Nanobody designs against a peptidase M15A domain protein

A tryptophan on a strand, with acidic residues and a histidine for company, marked the site examined on the Peptidase M15A C-terminal domain-containing protein from an Alphaproteobacteria bacterium. Every structure here was a prediction, and every verdict on binding was calculated from the modelled interface, not measured.

Target sequence: MKKTNNRISEHFNLWELTRSAIALRHGIPNIPAAREIERLTQLAKYILEPVRQNFAIPFSPSSGFRGPEVNRLAGSNPTSQHILGQAADFEIPTIANRTLADWIKDNLNFDQLILEFHQQDDPKSGWVHCSYRTHNNRKNCLIFDGRNYKEF

Starting nanobody (VHH): QVQLVESGGGLVQAGGSLRLSCAASGSDLKFLNMGWYRQAPGKQRELVAVIYTSGTTKYADSVEGRSTISSDNAKNTVYLQLSSLKPEDTAVYYCNAEPVGPFGSSGGKEYWGQGTQVTVSS

Predicted starting complex, target first:
């Protein structure tokens, strides 16, 4: 997958939302269909761009779309919103992940917001997972500490 | 955070075998893609083997057919069994962990152990 993929919003392009180290390692494609591209576009519009605007610091997600083949290789959960093009994982340089997650919780309409591998005594730890649906966003907020989930 | 401690390195004769161990703490193995890498003096670190949370494995060409990566979830430990060892396998072997969230999220994080020396004499 090349860096010159189409731009889907002001600050985000398709390539950075579809890159996969697992796909590269195994020499398999990670190509979204039109439906997943539409969902990635909505995710960028309603989650990533507002975050980018508020914090005014460039960032690129570590994960976005993950096709079913890549998902099967890497993980066991076939219901992941990454398969649907509805989720991204990200951090912002110099911004504590807790601060990032709290801002999203207080300001945006999202489906699921998770502080992944986050230690409450280390606000910078882990990363942020956020998903978006065009209808029926649940606004679930969770912290995963490497063993257990809890709400926040 | 995830912490990794390798063991099982040492001096071994060419043609021999060795089992490396990597004990993980701070997360259960079911949330970690685990890998072994090696670095010989003056060379870049290279992948040896990886085992994903799915149980799927991948091996570097240089060790395929003579290595096995496996996990023991009860001990939170990953193993690399090397056989038919060659002097070219001499390197520091590093354990690597890539956390994966239960919903398949990936932060692009990597954790490394301090390494264990493997020396293969001819």
């Amino acid at each position: 997958m090349k860096k010159t993929n189409n731009r889907i919003s002001e600050h985000f392009n398709l390539w950075e939302l579809t890159r996969s180290a697992i796909a590269l390692r195994h020499g398999i494609p990670n190509i979204p269909a039109a439906r997943e591209i539409e969902r990635l576009t909505q995710l960028a519009k309603y989650i990533l761009e507002p975050v980018r605007q508020n914090f005014a610091i460039p960032f690129s997600p570590s994960s976005g779309f993950r096709g079913p083949e890549v998902n099967r290789l890497a993980g066991s959960n076939p219901t992941s919103q990454h398969i649907l093009g509805q989720a991204a994982d990200f951090e912002i340089p110099t911004i504590a992940n807790r601060t990032l997650a709290d801002w999203i919780k207080d300001n945006l309409n999202f489906d699921q917001l998770i502080l992944e591998f986050h230690q409450q005594d280390d606000p910078k730890s882990g990363w942020v997972h956020c998903s978006y649906r065009t209808h029926n966003n649940r606004k679930n907020c969770l912290i995963f500490d490497g063993r257990n989930y809890k709400e926040f | 955070q995830v912490q990794l401690v390798e063991s099982g390195g040492g001096l071994v004769q060419a043609g021999g075998s060795l089992r490396l161990s990597c004990a993980a703490s701070g997360s259960d193995l079911k949330f970690l893609n685990m890998g072994w890498y090696r670095q010989a003096p003056g060379k870049q670190r290279e992948l040896v083997a990886v085992i994903y949370t799915s149980g799927t494995t991948k091996y570097a060409d240089s060790v395929e057919g003579r290595s096995t990566i496996s996990s023991d979830n009860a001990k939170n430990t990953v193993y690399l069994q090397l056989s038919s060892l060659k002097p070219e396998d001499t390197a520091v072997y590093y354990c690597n962990a890539e956390p994966v969230g239960p919903f398949g999220s990936s932060g692009g994080k990597e954790y490394w152990g301090q390494g264990t020396q493997v020396t293969v004499s001819s």

Numbering ran sequentially along each chain, not by an antibody scheme. In the starting model, the binder's CDR2 lay against target helix residues Ile22, Arg25, His26, Leu73 and Ala74. CDR1 met target Phe117 and Phe144, while CDR3 reached target Trp127 and the polar residues Arg66, Asp89, Glu91 and Glu116. Each design was built on and compared with the reference, the best design up to that point.

The first design, p.Glu98Tyr in CDR3, ranked worse than the starting nanobody. The glutamate had only grazed target Arg25, whereas tyrosine rested against target Ile22 and Ala74. The pose shifted and binder Tyr52 lost its contacts with Ile22 and Arg25, suggesting that the new ring competed for a surface CDR2 already used.

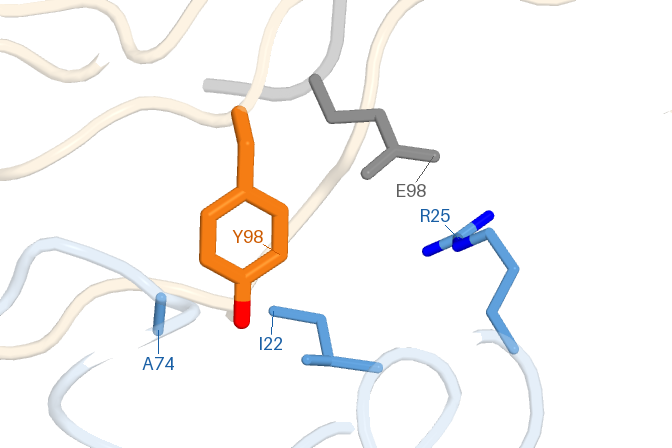
Binder change p.Glu98Tyr, with the old side chain gray, the new one orange, and target Ile22, Arg25 and Ala74 blue. Throughout, dashed lines are the polar contacts of just the one model drawn; some don't hold up in repeat predictions, and the text doesn't count them.

Computed binding went up with p.Gly26Leu + p.Phe31Leu + p.Ser106Asn, which became the reference. In CDR1, Leu31 kept the contacts with target Phe117 and Phe144 and added Gly146, while Leu26 found no lasting partner. Binder Asn106 retained the backbone hydrogen bonds to target Ser62 and Asp89. Leucine may have fitted the aromatic patch more neatly, but no change was isolated.

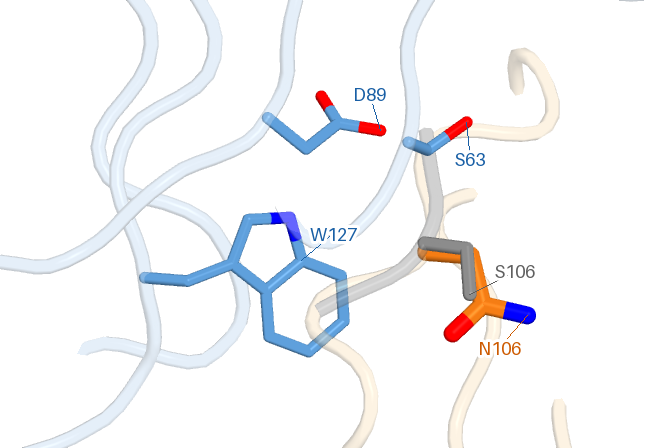
Binder change p.Ser106Asn with target Ser63, Asp89 and Trp127.

On its own, p.Gly107Arg was strongly disfavored by the calculation. The backbone of this CDR3 glycine had hydrogen-bonded to target Ser62, and with arginine the nanobody could not be placed reliably. The loop probably had no room there for a long side chain.

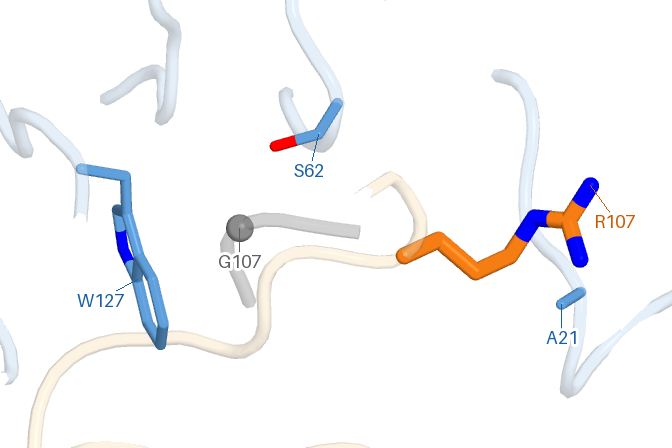
Binder change p.Gly107Arg, overlaid on the reference pose, with target Ala21, Ser62 and Trp127.

The design p.Lys58Pro + p.Phe103Gly + p.Asn106Arg outperformed the reference in silico, and all three changes were carried forward. In CDR2, Lys58 had lain against target Arg25 and His26. Proline touched His26 and Leu73 instead, perhaps easing repulsion from Arg25. Binder position 103 traded packing against target Tyr149 for a backbone hydrogen bond to Ser80. Binder Arg106 kept the backbone bonds and reached target Ile22, although its charge came near Arg66. The separate contributions remained unknown.

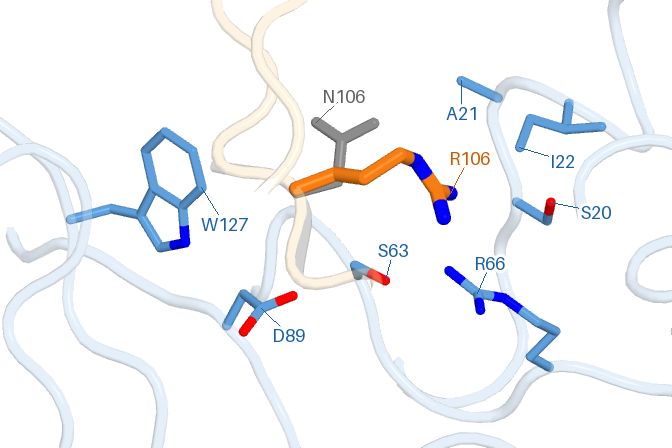
Binder change p.Asn106Arg among target residues including Ile22, Arg66, Asp89 and Trp127.

With p.Ser105Phe, computed binding went down sharply. This CDR3 serine had nestled against target Glu116, Trp127 and His129, hydrogen-bonding to Asp89 and Trp127. Phenylalanine lay against target Ile22 and Ala74 instead, and binder Ser54 and Thr56 lost their bonds to the backbone of target Leu73. The polar pocket apparently could not house the ring.

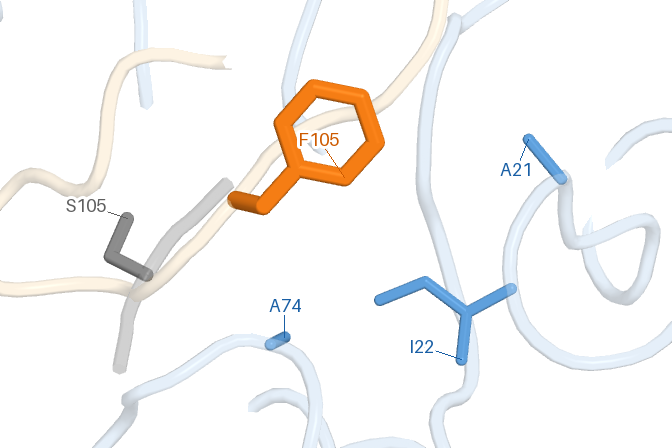
Binder change p.Ser105Phe, with the old binder overlaid on the new pose, beside target Ala21, Ile22 and Ala74.

The combination p.Tyr52Lys + p.Ser54Gly + p.Gly104Ser ranked far worse and gave no trustworthy pose. It removed the CDR2 ring that covered target Ile22, His26, Leu73 and Ala74, along with a hydroxyl bonded to the Leu73 backbone. It also added a side chain where the CDR3 backbone bonded to target Arg66. Any of these could have been responsible.

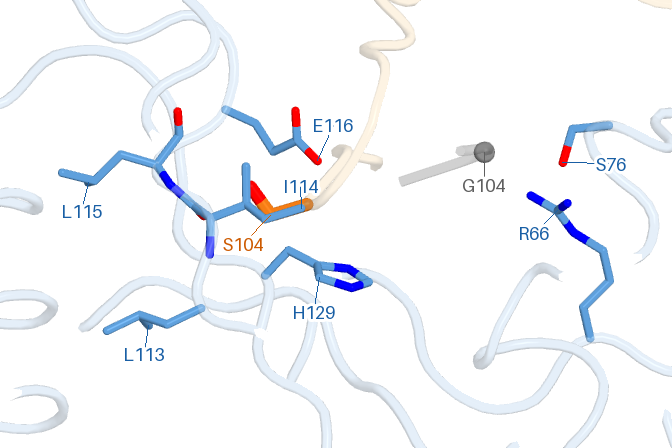
Binder change p.Gly104Ser, overlaid on the reference pose, near target Arg66, Ser76, Glu116 and His129.

Next, p.Leu31Phe + p.Thr56Val + p.Gly107Ser underperformed in silico. Binder Phe31 kept the aromatic contacts but not the one with target Gly146. Binder Val56 still touched target Leu73 but lacked the hydroxyl to bond with its backbone. These losses may have outweighed the contacts that binder Ser107 made with target Ser62 and Trp127.

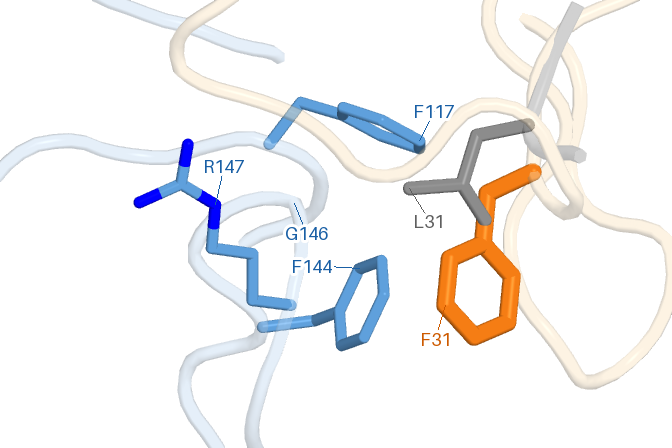
Binder change p.Leu31Phe with target Phe117, Phe144, Gly146 and Arg147.

The calculation heavily disfavored p.Ser54Gly + p.Ser105Arg + p.Gly107Glu, leaving its placement uncertain. Two long, charged side chains replaced small CDR3 residues beside target Trp127, and CDR2 lost a hydroxyl that had bonded to target Leu73. Crowding of the polar pocket was a plausible cause.

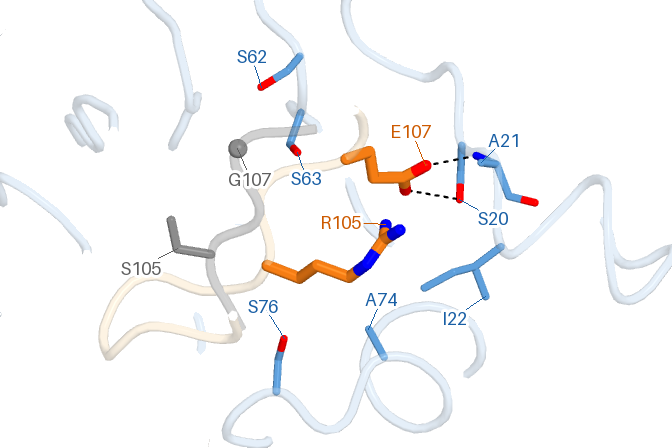
Binder changes p.Ser105Arg + p.Gly107Glu with target residues including Ile22, Ser62, Ser63 and Ala74.

Computed binding fell steeply for p.Tyr52Trp + p.Gly104Asn + p.Arg106Tyr. Binder Trp52 stayed against target Arg25 and His26 but gave up Ile22, Leu73 and Ala74, and binder position 106 also lost Ile22. Binder Asn104 added hydrogen bonds to target Asn71 and the backbone of Ser76 and Asn77. The extra polar bonds seemingly did not repay the lost hydrophobic packing.

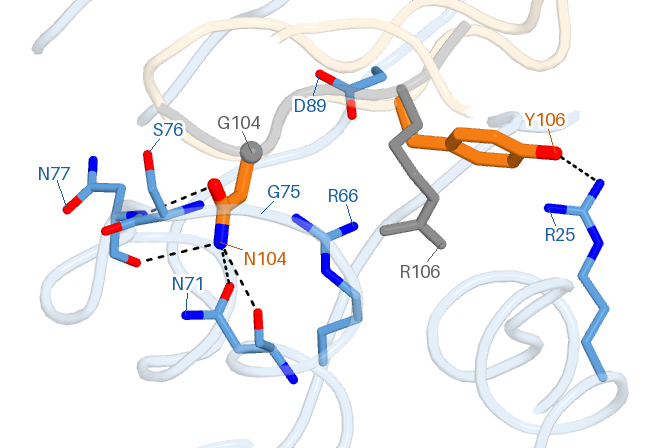
Binder changes p.Gly104Asn + p.Arg106Tyr with target residues including Arg66, Asn71, Ser76, Asn77 and Asp89.

A design carrying p.Asn33Ser + p.Pro58Leu + p.Gly103Gln ranked worse. CDR1 position 33 had no stable contact in either form. Binder Leu58 touched target Arg25 and His26 but left Leu73, as did binder Tyr52. Binder Gln103 only skimmed the target and lacked the glycine's backbone bond to Ser80, so either CDR2 or CDR3 could have accounted for the decline.

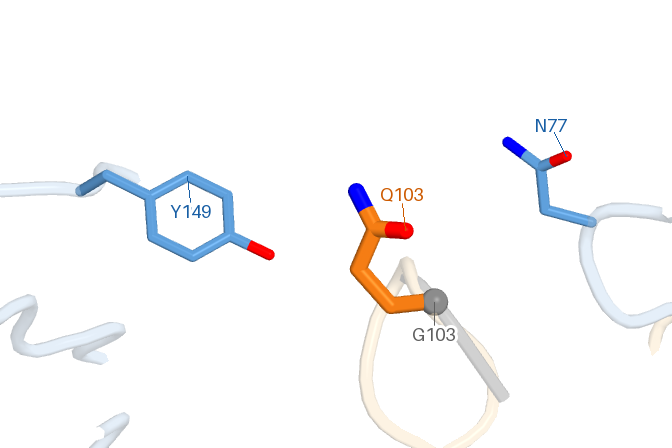
Binder change p.Gly103Gln beside target Asn77 and Tyr149.

In silico, p.Ser54Thr + p.Gly104Asn + p.Ser105Lys underperformed by a wide margin. No dependable pose emerged from which to read new contacts. Enlarging two adjacent CDR3 residues may have kept the loop from settling against target Arg66, Asp89 and Trp127, though the CDR2 change could also have contributed.

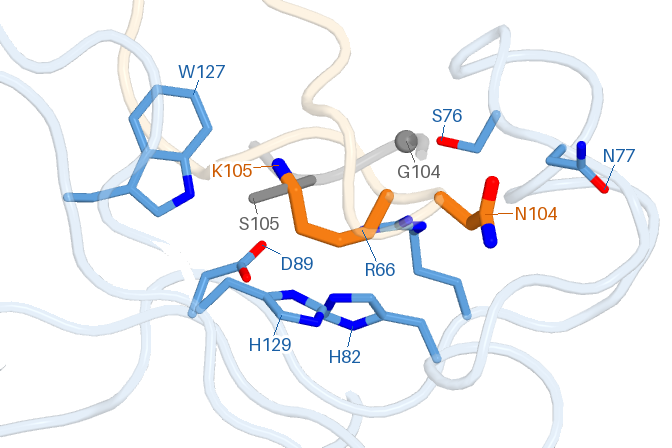
Binder changes p.Gly104Asn + p.Ser105Lys with target residues including Arg66, His82, Asp89, Trp127 and His129.

The set p.Ser54Phe + p.Val100Ile + p.Gly104Trp ranked far worse, and its position on the target was unresolved. Binder Val100 had scarcely reached target Phe117, whereas binder Ser54 and Gly104 had hydrogen-bonded to target Leu73 and Arg66, respectively. Large rings at those two close approaches seemed the likelier problem.

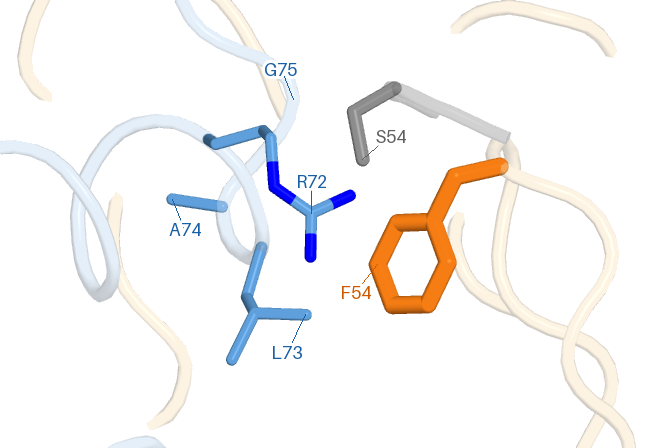
Binder change p.Ser54Phe beside target Arg72, Leu73, Ala74 and Gly75.

For p.Leu31Tyr + p.Pro58Lys + p.Gly101Asp, computed binding went far down. Binder Tyr31 kept the leucine's partners, and Lys58 returned to target Arg25. In CDR3, Asp101 bonded to target Tyr149 but pressed its negative charge against Glu116. The pose moved and CDR2 lost its bonds to target Leu73, possibly a consequence of like charges meeting.

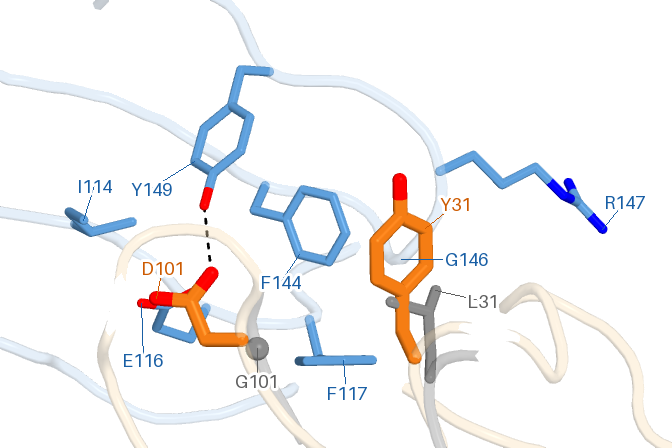
Binder changes p.Leu31Tyr + p.Gly101Asp with target residues including Glu116, Phe117, Phe144 and Tyr149.

The single change p.Lys109Ser greatly underperformed in silico. This CDR3 lysine had formed a salt bridge with target Glu91 and leaned on Gly126, while the short, neutral serine held no persistent contact. Binder Ser54 also lost its bond to target Leu73. The result pointed to the charge pair as an important anchor.

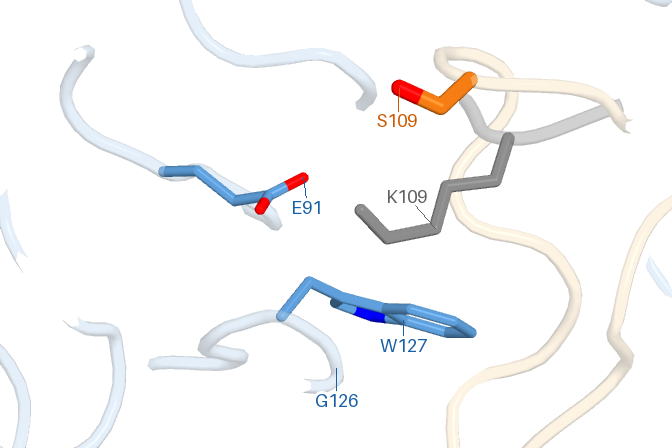
Binder change p.Lys109Ser with target Glu91, Gly126 and Trp127.

Computed binding was essentially unchanged by p.Lys30Arg + p.Leu31Tyr + p.Pro102Gly, and the reference was kept. Binder position 30 remained without a steady partner, and Tyr31 still covered target Phe117 and Phe144. Binder position 102 exchanged packing against target Phe144 and Tyr149 for a backbone hydrogen bond to Tyr149, perhaps an even trade.

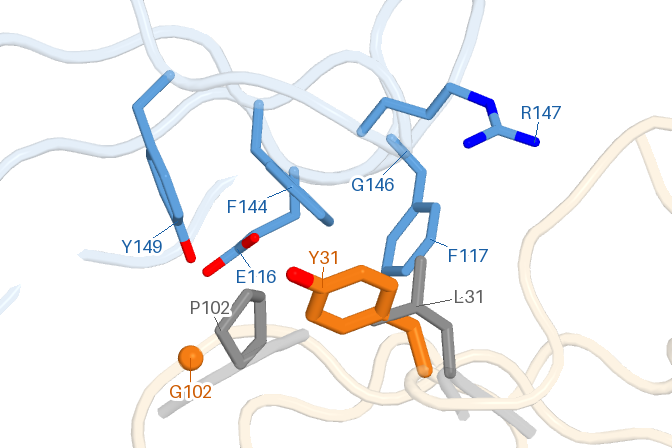
Binder changes p.Leu31Tyr + p.Pro102Gly near target Phe117, Phe144, Gly146 and Tyr149.

The design p.Val50Leu + p.Pro99Gly + p.Arg106Gln was strongly disfavored by the calculation. Binder Leu50 gained contact with target Arg25, but Gly99 largely surrendered the proline's packing against target Phe117 and Trp127. Binder Gln106 held target Ser62 while losing Ile22 and Asp89. A more flexible, less well packed CDR3 was a reasonable explanation.

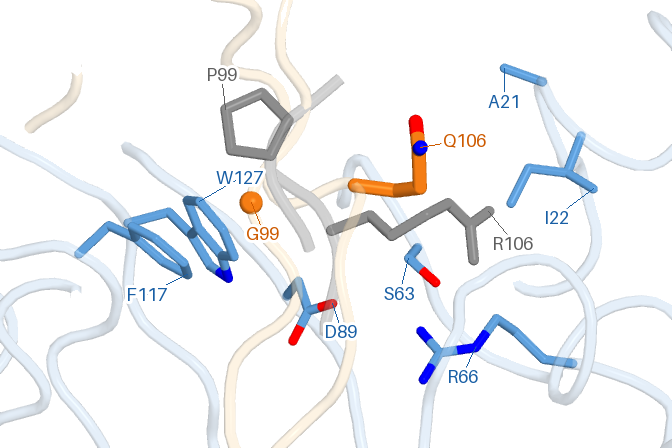
Binder changes p.Pro99Gly + p.Arg106Gln with target residues including Ile22, Asp89, Phe117 and Trp127.

Made alone, p.Val50Asn ranked better and became the reference. This CDR2 valine had only brushed target Arg25 and His26, whereas the asparagine amide hydrogen-bonded to His26. Binder Thr53 gained a bond to target Ser76, and binder Ser105 switched a bond from target Asp89 to Glu116 and packed less against Trp127. Giving the histidine another polar partner probably helped.

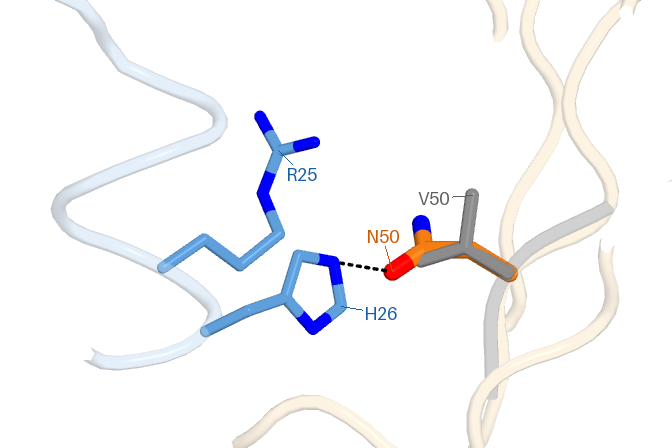
Binder change p.Val50Asn beside target Arg25 and His26.

With p.Pro58Asn + p.Pro102Gly + p.Lys109Tyr, computed binding dropped greatly and no credible pose was found. The two prolines had rested on target His26 and Leu73 and on Phe144 and Tyr149, respectively. Loss of the salt bridge to target Glu91 was the leading suspect, since replacing binder Lys109 alone had been costly and p.Pro102Gly had been tolerated in another combination.

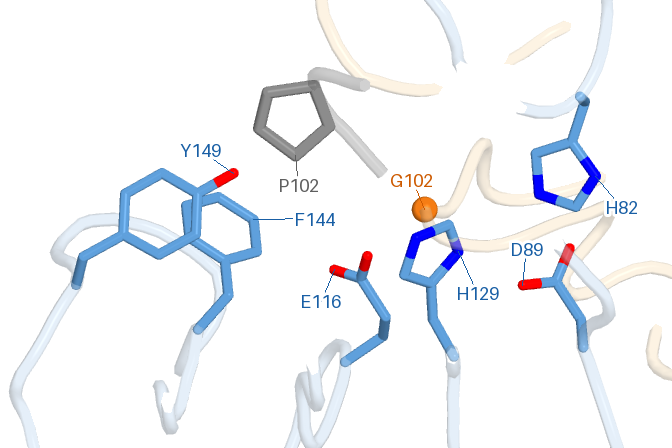
Binder change p.Pro102Gly, overlaid on the reference pose, with target residues including Glu116, Phe144 and Tyr149.

The best design overall carried p.Gly26Leu + p.Phe31Leu + p.Val50Asn + p.Lys58Pro + p.Phe103Gly + p.Ser106Arg. It ranked far better than the start, and its interface was predicted with confidence.

Final sequence: QVQLVESGGGLVQAGGSLRLSCAASLSDLKLLNMGWYRQAPGKQRELVANIYTSGTTPYADSVEGRSTISSDNAKNTVYLQLSSLKPEDTAVYYCNAEPVGPGGSRGGKEYWGQGTQVTVSS

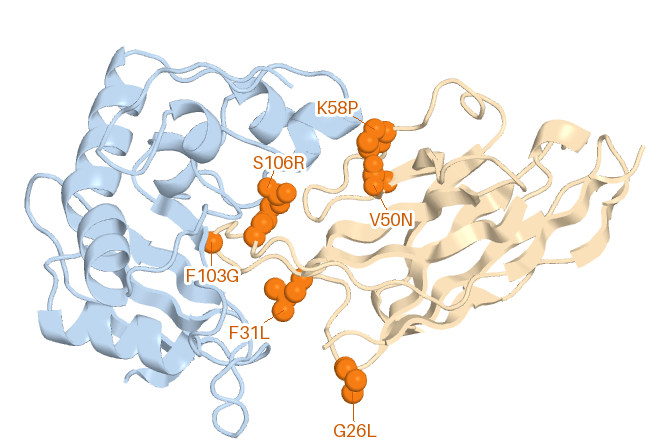
The whole final complex, with the target pale blue, the binder pale orange, and side chains that differ from the start as orange spheres.

Against the target's helices, the predictions favored hydrophobic packing edged with neutral hydrogen-bonding groups. Binder Tyr52 spanned target Ile22, His26, Leu73 and Ala74, supported by binder Pro58. Binder Asn50 bonded to target His26, the only gain traced to a single change, and the small hydroxyl residues at binder positions 54 and 56 met the backbone of target Leu73. On the aromatic patch around target Phe117 and Phe144, the predictions favored binder Leu31 and Pro99, with some latitude at positions 31 and 102.

Near target Trp127, they favored a slim CDR3 that bonded largely through its backbone. That meant glycines at binder positions 103, 104 and 107 and a small polar serine at 105, with Arg106 reaching target Ile22 and Lys109 pairing with target Glu91. The clearest things to avoid, each shown by a single change, were bulk at binder position 105 or 107, loss of the lysine at 109 and, less severely, tyrosine at 98. Replacing binder Tyr52 or Gly104, or placing an acid beside target Glu116, was also disfavored in the predictions, though only ever alongside other changes.